Scientist: How does a nanobody hold a site where greasy helical side chains sit among charged residues and exposed backbone? The target is an Enterobacter antitoxin Xre/MbcA/ParS toxin-binding domain-containing protein.

Target sequence: TQPATGETYPKSDLFNKAQRVTNAAMLLFGGRKQDALNWLNMPVKGLGNVASVSLLTTEDGVQAVIDLIGQLEYGVFS

Starting nanobody: DVQLQASGGGSVQAGGSLRLSCVASQNIFDSLAVGWYRQVPGSQRERVALIMGGLIGYAGSVEGRFTISRDNAKNSIYLQMNNLKPEDSAVYYCRALDYRDYWGQGTQVTVSS

Colleague: It has to cover the nonpolar patches while giving polar groups partners. Every structure and outcome here is a model's prediction, with no lab measurement behind it. Numbering runs sequentially along each chain, not by an antibody scheme.

Scientist: The binder's I56, in CDR2, only grazes target F29 and R32. Would I56->T loosen its grip?

Colleague: Yes, the predicted grip loosens, and no reliable pose emerges. Such faint contacts don't explain the loss.

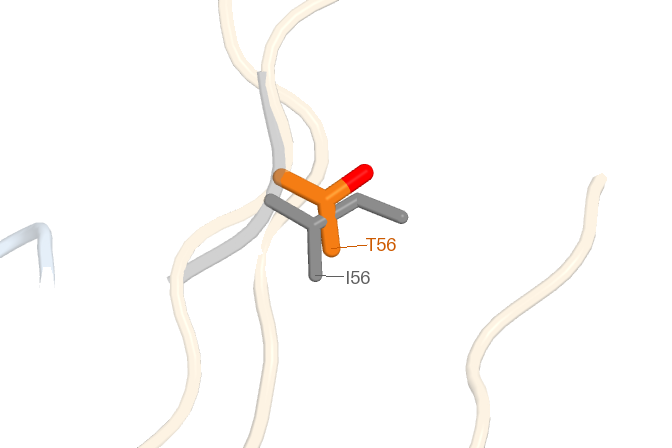
I56->T, with no target residue near enough to draw; close-ups show old side chains gray, new ones orange and target residues blue. Throughout, dashed lines are the polar contacts of just the one model drawn; the text goes by what most predictions agree on, which may be fewer bonds.

Scientist: L50, also in CDR2, rests against target L72. Does L50->F improve binding, or is it a liability?

Colleague: It's a large predicted liability, with no trustworthy placement on the target. The ring may be too bulky here.

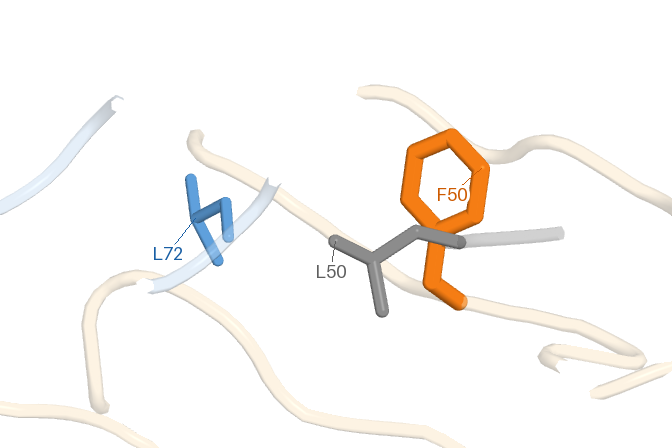
L50->F beside target L72.

Scientist: R95 in CDR3 hydrogen-bonds to the backbone of target Q71. If I drop R95->L from the panel, do I miss a better binder?

Colleague: Yes, keep it; predicted binding is far better, and this becomes the parent sequence. L95 and binder L97 now lie against target F77, binder L32 reaches target L72, and binder D98 pairs with target K45. A nonpolar neighbor for that aromatic ring probably outweighs the lost hydrogen bond.

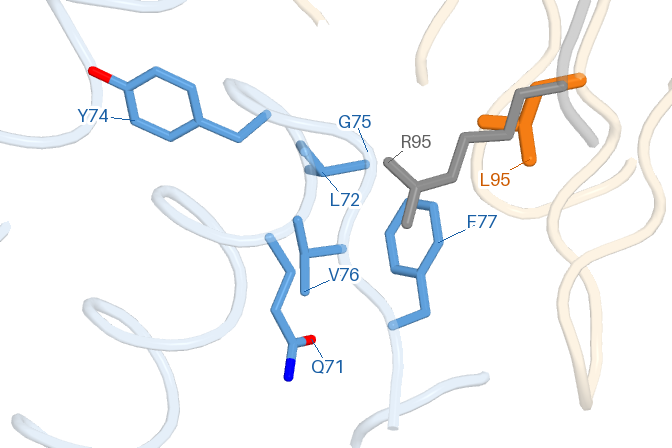
R95->L with target Q71, L72, Y74, G75, V76 and F77.

Scientist: D30 in CDR1 now just brushes target K45. Would D30->N weaken the hold?

Colleague: No, the modelled hold stays about the same, so the parent sequence stands. N30 makes a backbone hydrogen bond with K45, which needs no side-chain charge.

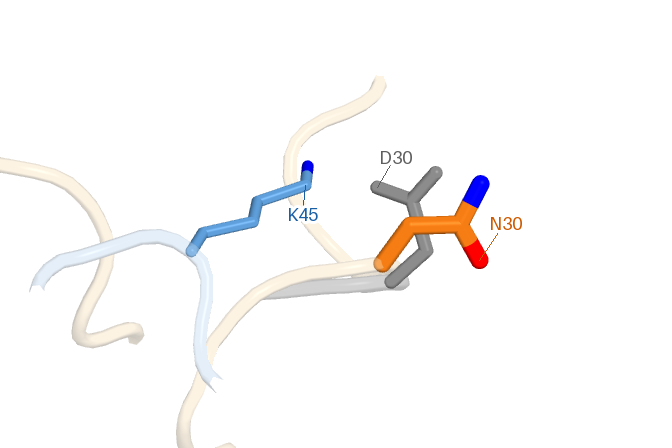
D30->N near target K45.

Scientist: M52 in CDR2 nestles against target L28 and F29. Is M52->K a help or a liability?

Colleague: A severe liability in the prediction, which finds no convincing pose. Lysine likely forces a charge into a greasy patch.

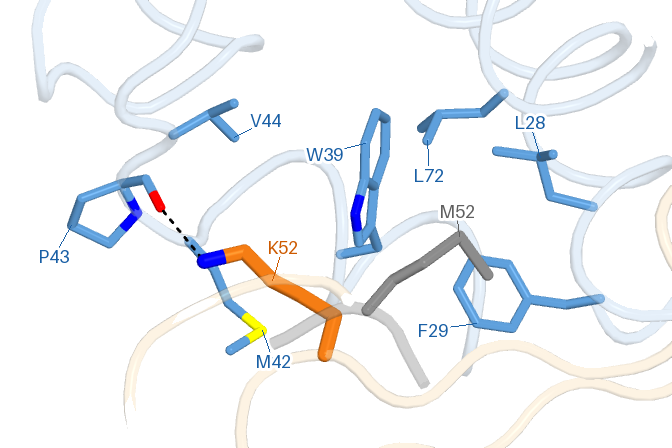
M52->K among target L28, F29, W39, M42, P43, V44 and L72.

Scientist: D101 in CDR3 leans on target F77. Would skipping D101->N mean missing a better binder?

Colleague: No, drop it; predicted binding declines. N101 only skims target S78, while binder W103 loses target F77 and binder L32 loses target L72. Removing the charge alone seems not to help.

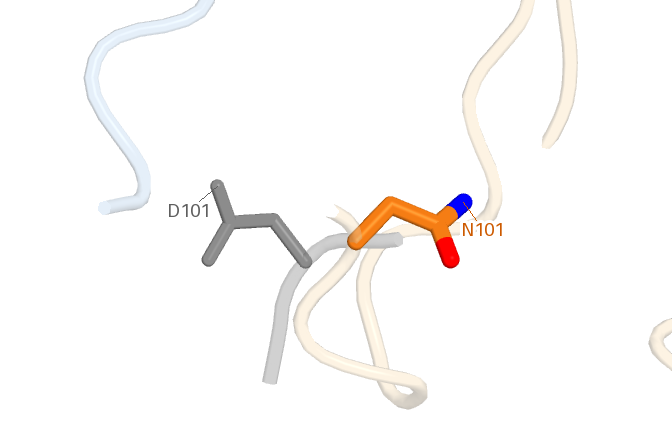
D101->N, with the old binder laid onto the new pose and no target residue near enough to draw.

Scientist: L55 in CDR2 sits among target F29, N38, W39 and M42. Would the L55->F candidate lose grip?

Colleague: Yes, the predicted grip loosens sharply, and the pose becomes uncertain. That hollow probably fits leucine too closely to admit a ring.

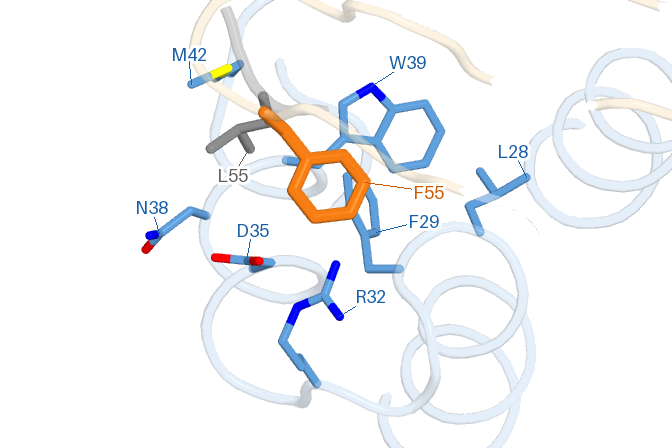
L55->F, laid onto the earlier design's pose, with target L28, F29, R32, D35, N38, W39 and M42.

Scientist: The binder's L32, in CDR1, touches target V44 and L72. Does L32->N improve binding or harm it?

Colleague: Predicted binding suffers badly. N32 keeps V44 and hydrogen-bonds to target W39 and the P43 backbone. Binder L55 and L97 shift their contacts, binder D98 loses its salt bridge to target K45, and binder D101 leaves target F77. The new bonds may pull the interface into a poorer arrangement.

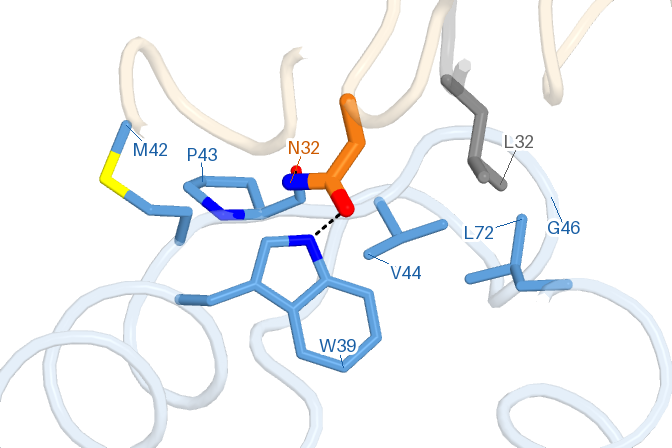
L32->N with target W39, M42, P43, V44, G46 and L72.

Scientist: G53 in CDR2 makes only glancing contact with target M42. Would omitting G53->P cost me a better binder?

Colleague: No, predicted binding falls steeply, with no dependable pose. Proline may forbid a backbone shape this loop needs.

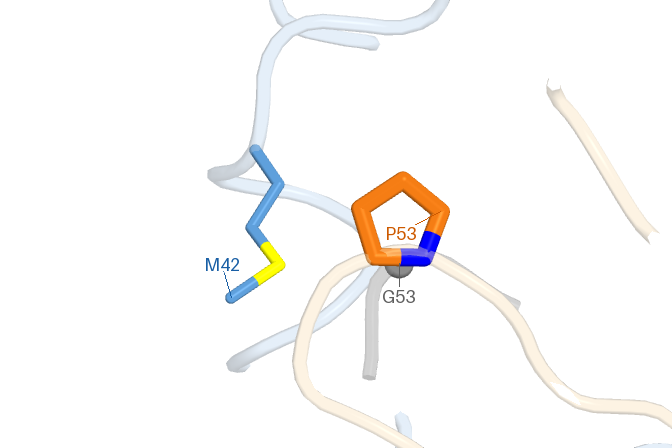
G53->P beside target M42.

Scientist: Back to binder L32, against target V44 and L72. Would L32->D loosen the grip?

Colleague: No, the predicted grip tightens, and the edit joins R95->L in the parent sequence. D32 touches target V44 and K45 and hydrogen-bonds to the K45 and G46 backbone. Binder D30 gains a salt bridge to K45, and binder R100 replaces D101 against target F77. Since similarly sized asparagine fares so poorly, negative charge beside this lysine-bearing loop is probably what helps.

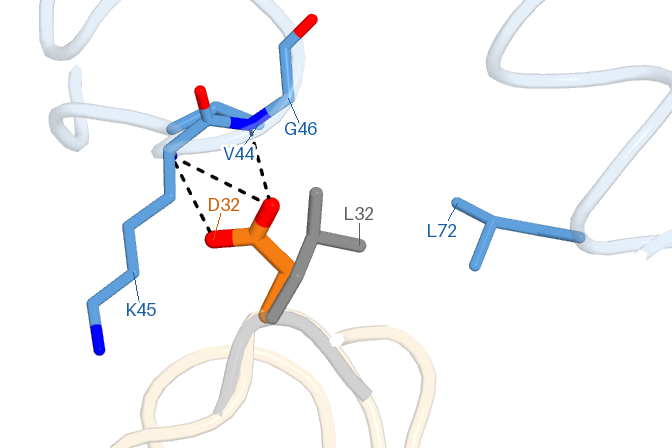
L32->D with target V44, K45, G46 and L72.

Scientist: D98 in CDR3 forms a salt bridge with target K45. Is D98->E an improvement or a liability?

Colleague: Neither; it's predicted to be neutral and isn't carried forward. E98 scarcely reaches K45, while binder Y37 picks up target F77. The bridge may contribute little.

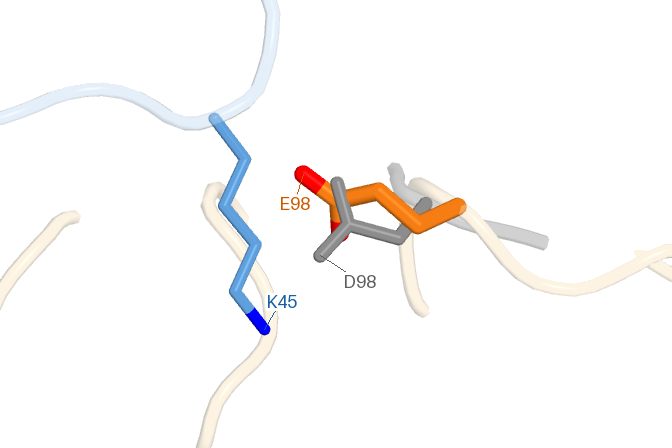
D98->E near target K45.

Scientist: R100 in CDR3 lies against target F77. I'm tempted to drop R100->T. Would I miss a better binder?

Colleague: No, it's expected to bind about the same, so R100 stays. T100 makes no lasting contact, and the bridge from binder D98 to target K45 disappears. Both contacts look dispensable.

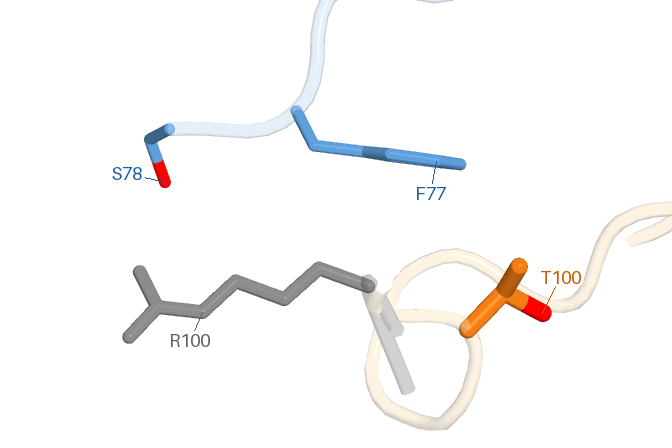
R100->T with target F77 and S78.

Scientist: Binder D101 now has no consistent contact with the target. Would D101->S cost grip?

Colleague: No, the modelled grip tightens greatly, and the edit enters the parent sequence. S101 takes over target F77 from binder R100. Binder D98 and Y99 settle against target K45, and Y99 hydrogen-bonds to target N49. Serine's small size may let CDR3 seat better, which asparagine didn't achieve, though in an earlier parent sequence.

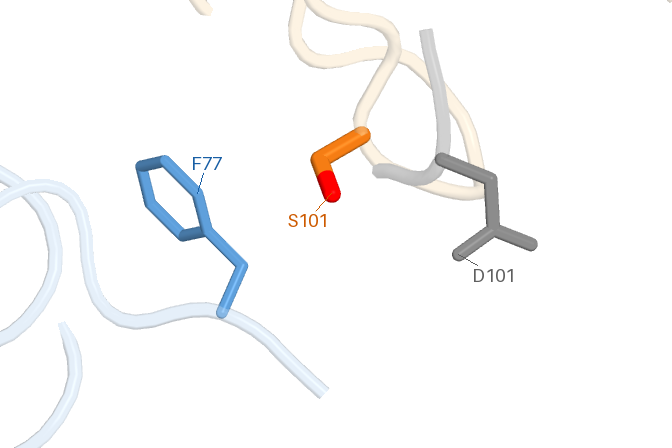
D101->S beside target F77, with the old binder laid onto the new pose.

Scientist: Binder L50 still meets target L72. In this parent sequence, is L50->F a gain or a liability?

Colleague: Again a large predicted liability, though now there is a pose. F50 moves to target L28 and F29, while binder M52 gains target W39 and L72. The ring seems to displace well-fitted packing.

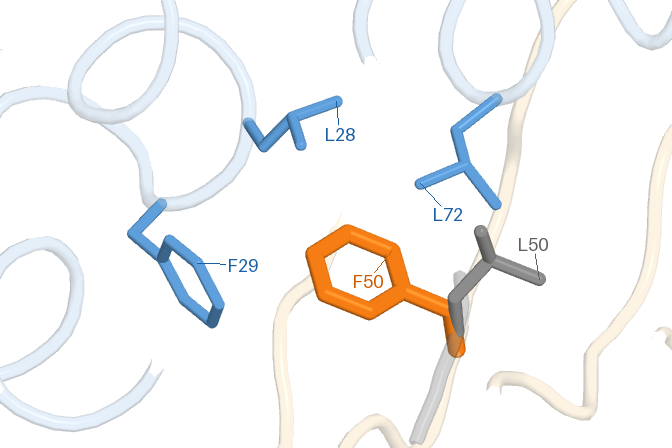
L50->F with target L28, F29 and L72.

Scientist: S31 in CDR1 has no stable target contact. Would leaving out S31->Q forfeit a better binder?

Colleague: No, predicted binding is about the same, and S31 stays. Q31 finds no partner either, so the position probably faces solvent. Binder D98 loses some packing against target K45.

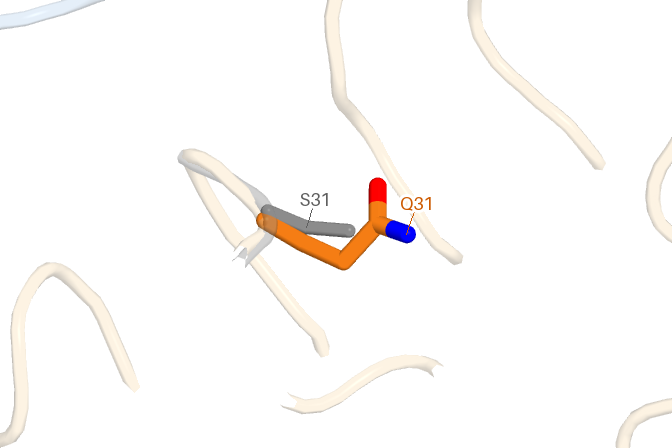
S31->Q, with no target residue near enough to draw.

Scientist: In the parent sequence, binder D98 both lies against target K45 and pairs with its charge. Would D98->T loosen the hold?

Colleague: No, the computed hold is about unchanged, and D98 stays. T98 hardly meets K45. As with glutamate, losing the bridge costs little, perhaps because binder D30 and D32 already engage that lysine.

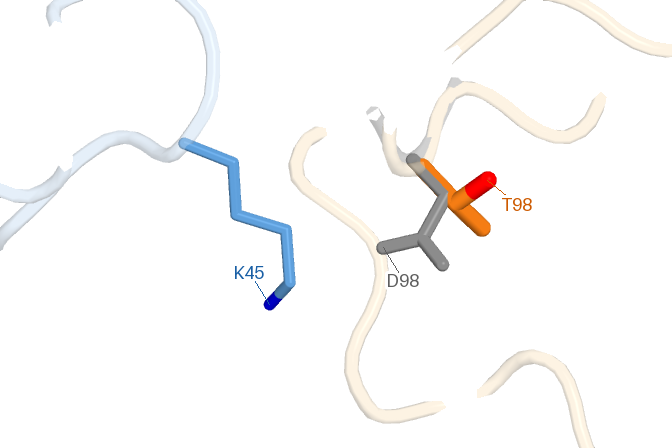
D98->T near target K45.

Scientist: Which design comes out best?

Colleague: The one carrying R95->L + L32->D + D101->S. It is predicted to bind far better than the start, with a confidently modelled interface.

Final nanobody: DVQLQASGGGSVQAGGSLRLSCVASQNIFDSDAVGWYRQVPGSQRERVALIMGGLIGYAGSVEGRFTISRDNAKNSIYLQMNNLKPEDSAVYYCLALDYRSYWGQGTQVTVSS

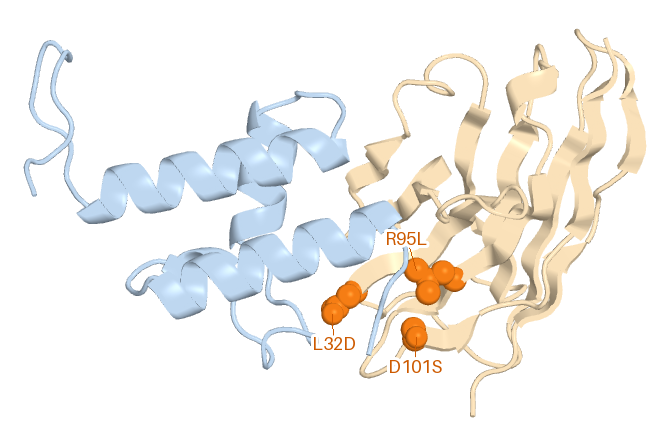
The whole final complex, target pale blue and binder pale orange, with side chains that differ from the start as orange spheres.

Scientist: So what does this target want from a binder?

Colleague: The predictions favor flexible nonpolar side chains in CDR2: L50 on target L72, M52 on target L28 and F29, and L55 in the hollow by target W39. Around target F77 they favor leucine at binder 95 and small serine at 101, supported by L97 and W103. At the target's K45 loop, they favor aspartate at binder 32.

The framework contributes too, though no edit tests it: binder Y37 and R47 bond to target backbone, R47 pairs with target E73, and binder E63 with target R32.

Binder positions 30, 31, 98 and 100 tolerate the edits tried. The predictions argue against phenylalanine at 50 or 55, lysine at 52, proline at 53, threonine at 56, and asparagine at 32 or 101.